# Side-chain swaps in a minibinder against an acetyltransferase

The target is an acetyltransferase with this sequence: MEIEQALKSDADDLAYLIDIAGEGMPQYLWSKLADPGQGALALGAQRAAREEGGFSYRNALVCRDRGNVLGMIIAYRLPAPYVVGDLNDYPEIVQPLIQLESKAPGSWYINAVATYEAARGQGVARMLMLEAQEKGRLAGCSLASLIVASGNKSARHLYKQLGYEDVASEPIIEYPGCPYGGDWLLMTKQLEG

The binder is a helical miniprotein of 91 residues that starts as: QNIDEVELSSNFKYLLRRLRVTERQARQAAKIIRQAVREGKNLEAVLKILRRFMRREGVELSVDDAFFLLLGISYDFGIKIQVLSFLRLGN

Backbone model:
Amino acid sequence: MEIEQALKSDADDLAYLIDIAGEGMPQYLWSKLADPGQGALALGAQRAAREEGGFSYRNALVCRDRGNVLGMIIAYRLPAPYVVGDLNDYPEIVQPLIQLESKAPGSWYINAVATYEAARGQGVARMLMLEAQEKGRLAGCSLASLIVASGNKSARHLYKQLGYEDVASEPIIEYPGCPYGGDWLLMTKQLEG
Amino acid sequence: QNIDEVELSSNFKYLLRRLRVTERQARQAAKIIRQAVREGKNLEAVLKILRRFMRREGVELSVDDAFFLLLGISYDFGIKIQVLSFLRLGN
Repeated sequence: MEIEQALKSDADDLAYLIDIAGEGMPQYLWSKLADPGQGALALGAQRAAREEGGFSYRNALVCRDRGNVLGMIIAYRLPAPYVVGDLNDYPEIVQPLIQLESKAPGSWYINAVATYEAARGQGVARMLMLEAQEKGRLAGCSLASLIVASGNKSARHLYKQLGYEDVASEPIIEYPGCPYGGDWLLMTKQLEG
Repeated sequence: QNIDEVELSSNFKYLLRRLRVTERQARQAAKIIRQAVREGKNLEAVLKILRRFMRREGVELSVDDAFFLLLGISYDFGIKIQVLSFLRLGN
């Protein structure tokens, strides 16, 4: 079981796991871009397979065991300063996420982490998080950050165990397929010290 | 990359028809967006620029439709813009 750079051939796994990590928001957004005959996940995979773009496989680490992807993580540095501008220029469903991100400028942002259900209980998410945090520290970030749904109690428990603390919340604006009401929570962890 | 030479994906063509945006308008928008990104403008500013251009072209886009058009332009024309994460953490 190893953490490694994602491959282009991982694109289908990445699309599925990105959607899990995003609580169904990625598939909703992809459905607005996809021809009805092609399916949202197929579009997500096409995006993951590109050499460029935020969802490119080049931005992801995977946990792999015997050729199988068990989980993935995407992390990157948020801008500093984080300039929001007018929130009304963003779609409503993303506005709370923008507000929360703006409270952690310059942080190493864990954009997505997810594991397959069958791979749970093997420490996959923990291993991915630790690797991403090390990358953030080596990139010179003093703070790691992430956003999680208040109703995702297992993920919140893991992040508390890893030293993350709640620092802000914003109400979830529901989208089709949203699994939770409640809040988006911004959690942070100091990487130095 | 020459924006006029890019072959548009079937998904993007479907999106353009749904939004009543022509391929010519999409290519013109892509050139404007590419320049704005090269000038360091953030996502909000890029969305405003896109909506203003499309309005001048006679296409009134909602905030959501402008956002989806921008995603399609970024994807098909390879314009790297820091688009907000739609991702949440899973199990």

The site includes a helical patch around target L29, K32 and L33, and a stretch from target V83 to P91, where acidic D86 and D89 lie near aromatic Y90. Binder helices 1 and 4 meet the helical patch, helices 3 and 4 meet the acidic stretch, and the C-terminal tail reaches other parts of the surface.

All structures and binding outcomes here are computed, not measured. Each variant makes one swap in the reference, meaning the best design so far.

## The C-terminal tail

The first swap is L to I at position 89. Binder L89 rests against target V113 and Y159, and its backbone hydrogen-bonds to target N152. With the swap applied, binding is predicted to be maintained, and the reference stays.

I89 lies against target L97 instead, while binder S85 leaves target Y109 and binder N91 loses its backbone bond to target T115. That these contacts change at no evident cost suggests the end of the tail is loosely anchored.

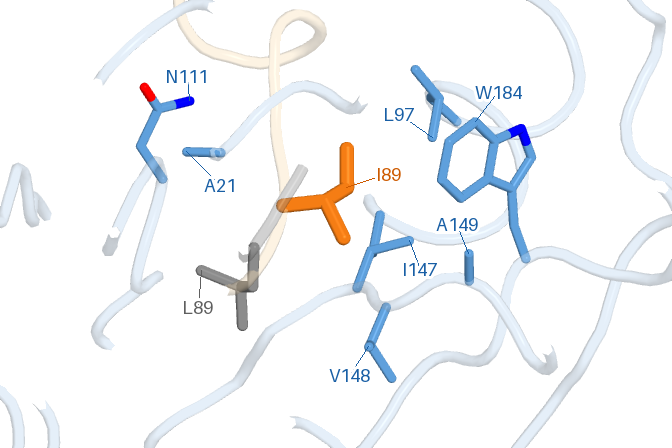
L to I at position 89, with the old side chain gray, the new one orange, and target residues including L97, N111 and I147 blue. These views use one predicted model apiece and draw its polar contacts as dashes; the description keeps to bonds found in a majority of the models.

Next is F to H at position 86, in helix 5, where the phenylalanine touches target M25 and F55. Of the two, the reference and this variant, the better predicted binder is the reference, by far.

The variant cannot be placed reliably on the target, so its contacts are unknown. Histidine is smaller and more polar, and may be a poor substitute in hydrophobic packing.

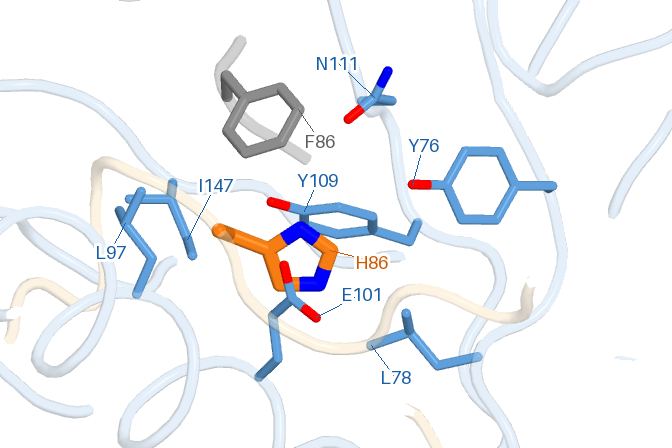
F to H at position 86, laid onto the reference pose near target Y76, L78, L97 and Y109.

## Helix 3 at the acidic stretch

This variant swaps E to S at position 44. Binder E44 lies against target D89 and Y90, with its negative charge close to that of D89. In silico, affinity improves greatly over the reference, and the variant becomes the new reference.

S44 nestles against target G85, D86, D89 and Y90, hydrogen-bonding to D89 and the backbone of D86. Binder K48 gains a salt bridge to target D86, and binder L47 meets target D89. Binder N42 trades its hydrogen bond to target V83 for simple contact. Replacing a repelling carboxylate with a small hydroxyl probably lets the helix settle against the acidic stretch.

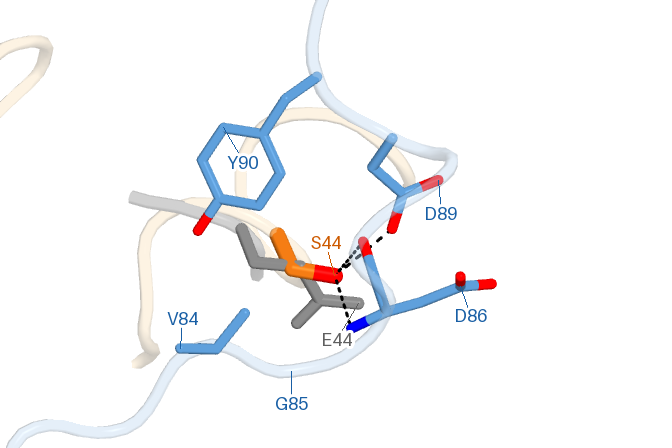
E to S at position 44, with target G85, D86, D89 and Y90.

## The tail and the loop before helix 3

The next swap is L to S at position 89. In the current reference, this leucine only grazes target G53 and G54. Status of the swap: predicted affinity retained, reference unchanged.

S89 brushes target R47 and G54, and binder S85 loses a backbone bond to target E101. With both isoleucine and serine tolerated, this side chain seems to contribute little.

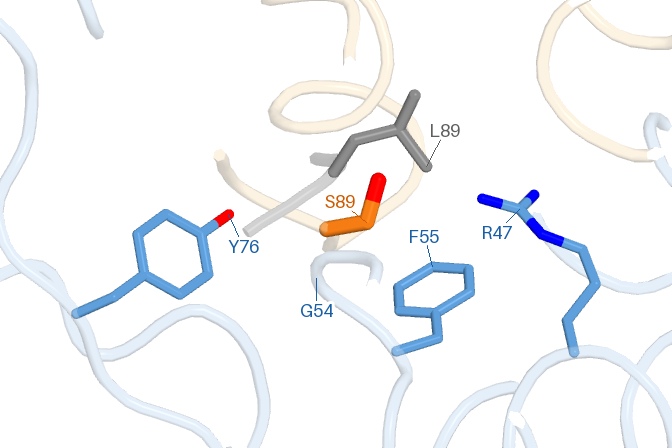
L to S at position 89, with the old binder laid onto the new pose near target R47, G54 and F55.

N to D at position 42 alters a loop residue that leans on target V83. The mutant is expected to bind about as the reference does, and is not kept.

The pose shifts, but D42 still touches target V83. A negative charge seems acceptable here, perhaps because it faces valine rather than an acidic side chain.

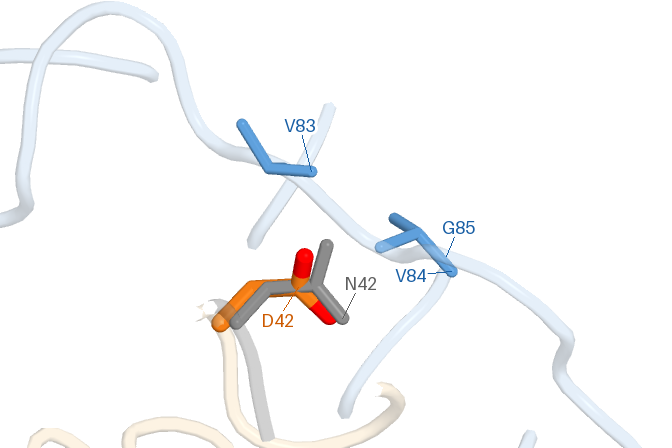
N to D at position 42, with target V83, V84 and G85.

## The helical patch

F to L at position 68 changes a helix 4 residue that covers target L29, K32 and L33. After the swap, the modelled complex stays about as strong as before, and the reference stands.

L68 keeps target K32 and L33 but loses L29. Elsewhere, binder F67 reaches target V94, and the backbone of binder L84 and F86 bonds to target N111. The smaller hydrophobic residue may suffice, or these gains may offset the loss.

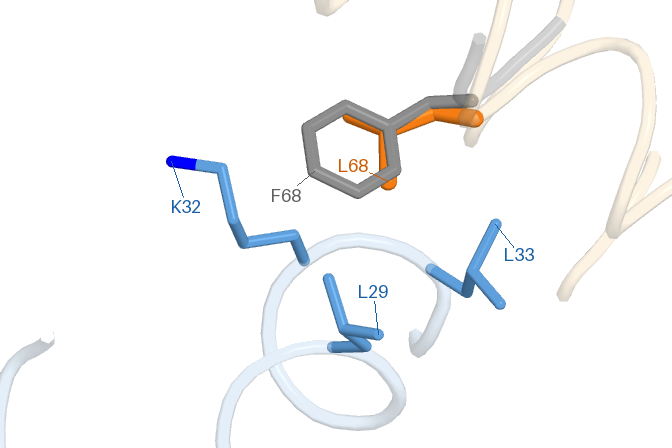
F to L at position 68, with target L29, K32 and L33.

In helix 1, the swap is L to I at position 15, where leucine makes only glancing contact with target K32 and L33. With it applied, predicted binding is sharply reduced, so L15 stays.

I15 presses on target L33 and the pose shifts. Binder D76 gains a salt bridge to target R50, while binder S85 loses its hydrogen bonds to target E101. These contacts do not clearly explain so large a drop. The beta-branched isoleucine may disturb the helix or its packing within the binder.

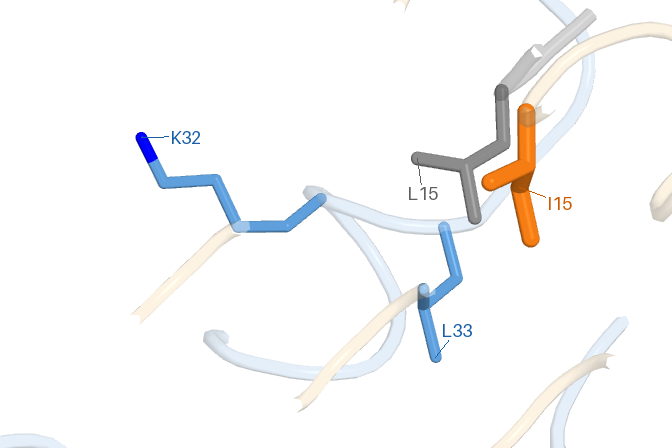
L to I at position 15, with target K32 and L33.

## Helix 3 and its preceding loop

N to Y at position 42 puts an aromatic ring in place of the asparagine that touches target V83. Of the two designs, neither is predicted to be the better binder, and N42 stays.

Y42 spans target V83 and G85, and binder S85 meets target Y76. Asparagine, aspartate and tyrosine fare alike, suggesting a permissive edge of the interface.

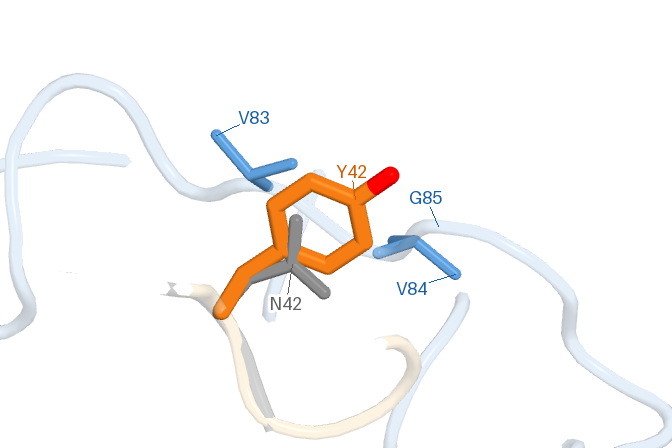
N to Y at position 42, with target V83, V84 and G85.

Next is L to K at position 47, where leucine lies against target D89. Computed affinity declines steeply relative to the reference, and the swap is dropped.

No dependable pose emerges. Although lysine could in principle pair with the aspartate, leucine may supply nonpolar packing that holds helix 3 in place.

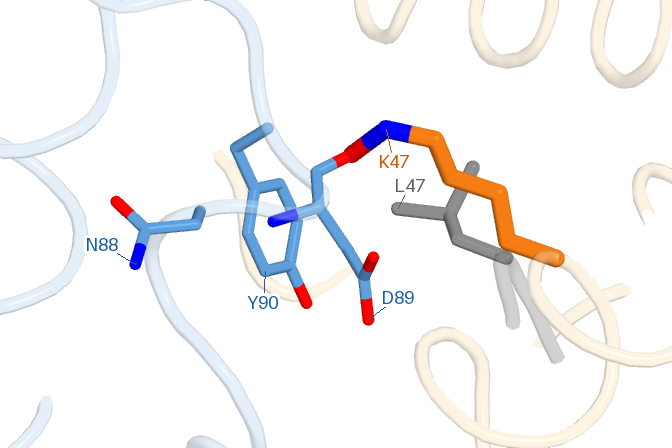
L to K at position 47, with target N88, D89 and Y90.

## The loops flanking helix 5

This variant swaps R to G at position 88. Binder R88 rests on target Y76 and shares a backbone hydrogen bond with target G54. Status of the swap: predicted affinity improved, and G88 joins S44 in the reference.

G88 only skims target F55, and the pose shifts. Binder L89 now meets target L29, the backbone of binder G90 bonds to target R47, and binder S85 loses its bonds to target E101. Glycine's flexibility plausibly lets its neighbours find better positions.

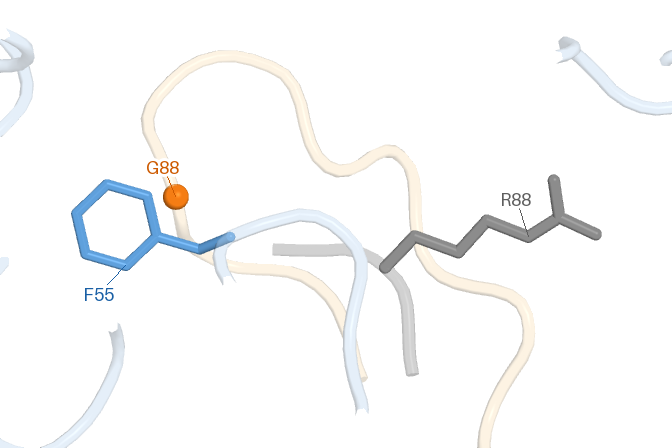
R to G at position 88, with the old binder laid onto the new pose near target F55.

K to S at position 80 replaces a lysine that forms a salt bridge with target E52. The mutant is expected to bind much as the reference does, so K80 stays.

S80 has no persistent partner, while binder N91 gains a backbone bond to target G54. The salt bridge may be worth little, as is common for pairs exposed to water, or the new bond may compensate.

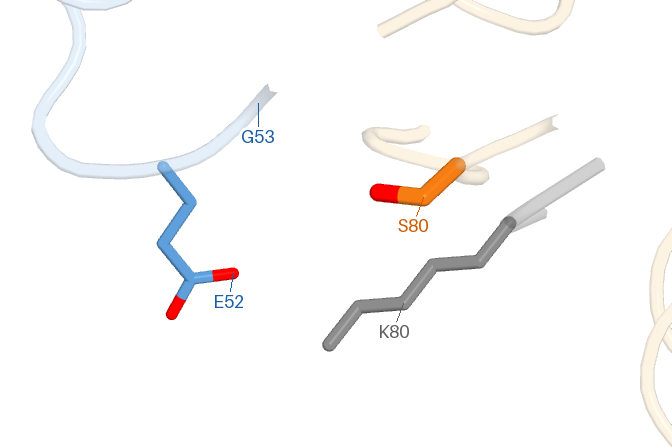
K to S at position 80, with target E52 and G53.

## Helix 3 beside target Y90

The next swap is L to A at position 43, where leucine sits against target Y90. Owing to this swap, the modelled complex strengthens, and A43 is carried forward.

A43 still touches target Y90, and binder L47 and F67 now reach that tyrosine too. The shorter side chain likely makes room for the ring to sit among several binder residues.

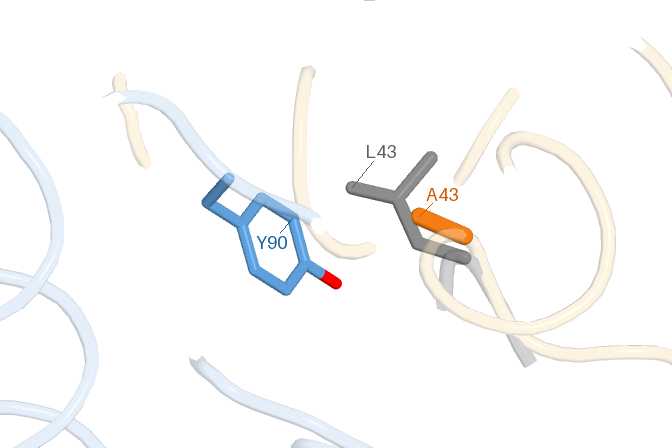
L to A at position 43, with target Y90.

Then comes S to Y at position 44. The serine touches target G85, D89 and Y90, and hydrogen-bonds to D89 and the D86 backbone. With the swap applied, predicted binding is greatly reduced, and S44 stays.

Y44 spreads over target V84, G85, D86, D89 and Y90 and keeps a backbone bond to Y90, but the bonds to D86 and D89 vanish. Binder A43 leaves target Y90, binder L47 leaves target D89, and binder K48 loses its bridge to target D86. Despite new contacts elsewhere, the bulky ring appears to wedge helix 3 away.

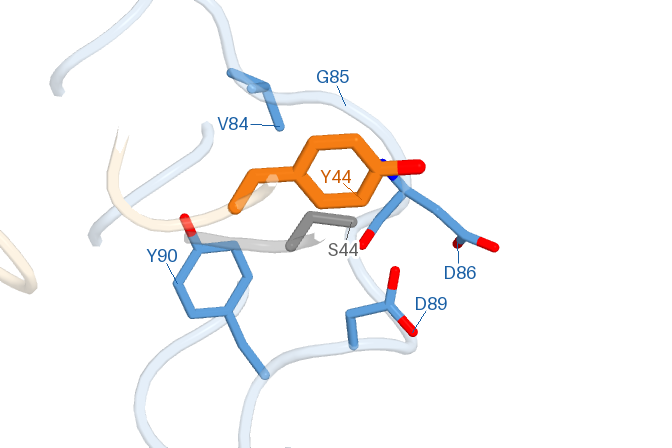
S to Y at position 44, with target V84, G85, D86, D89 and Y90.

## The C-terminal residue

N to W at position 91 replaces an asparagine that hydrogen-bonds to target R47 and R50. In silico, affinity is on par with the reference, which is retained.

W91 lies on target G53 and shares a backbone bond with target G54. The pose shifts, bringing binder F86 to target L97 and binder L87 to target M25. The tail seems to exchange one comparable arrangement for another.

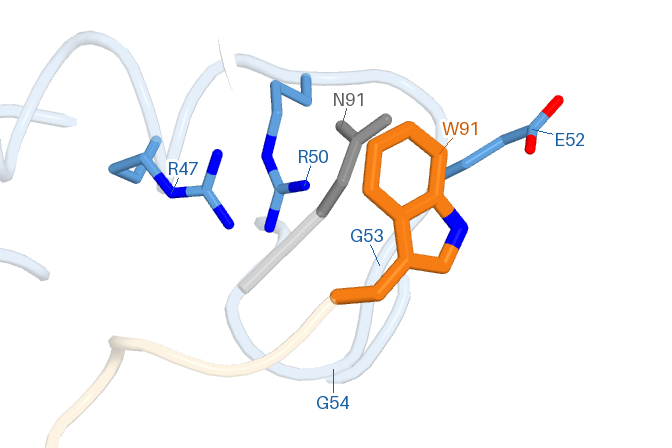
N to W at position 91, with target R47, R50, G53 and G54.

N to Q at position 91 lengthens the amide side chain that bonds to target R47 and R50. Status of the swap: predicted affinity retained, and N91 stays.

Q91 holds no lasting contact, although the backbone of binder Y75 bonds to target R50 and binder F86 meets target I98. As with tryptophan, the asparagine's hydrogen bonds appear dispensable.

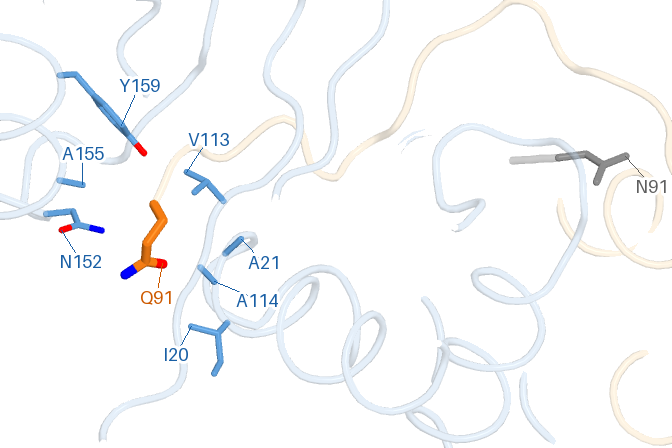
N to Q at position 91, with the old binder laid onto the new pose near target A21, V113, N152 and Y159.

## The whole interface

The best design carries E to S at position 44, R to G at position 88 and L to A at position 43. It has a confidently modelled interface and is predicted to bind far better than the start.

Its sequence is: QNIDEVELSSNFKYLLRRLRVTERQARQAAKIIRQAVREGKNASAVLKILRRFMRREGVELSVDDAFFLLLGISYDFGIKIQVLSFLGLGN

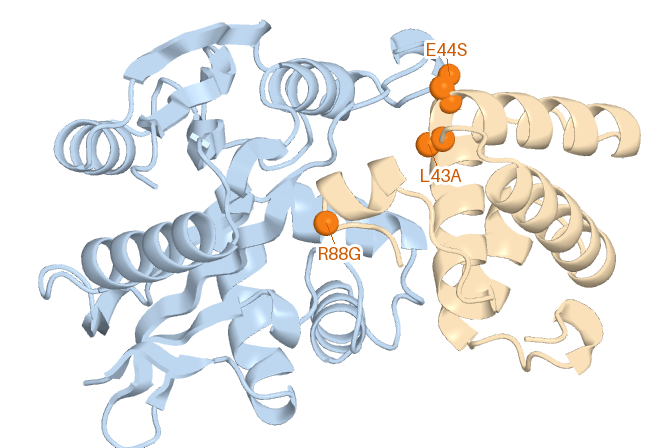
The final complex, with the target pale blue, the binder pale orange and the side chains that differ from the start as orange spheres.

The predictions favor a close fit between binder helix 3 and target D86, D89 and Y90. That means a small residue at binder position 43, a small hydrogen-bond donor at 44 and leucine at 47, with K48 supplying salt bridges. They also favor keeping binder L15 and F86, and placing flexible glycine at 88. At position 68, either phenylalanine or leucine serves against the helical patch.

They disfavor acidic glutamate or bulky tyrosine at 44, lysine at 47, isoleucine at 15 and histidine at 86. Binder positions 42, 80, 89 and 91 tolerate the swaps tried, with no clear gain in predicted affinity.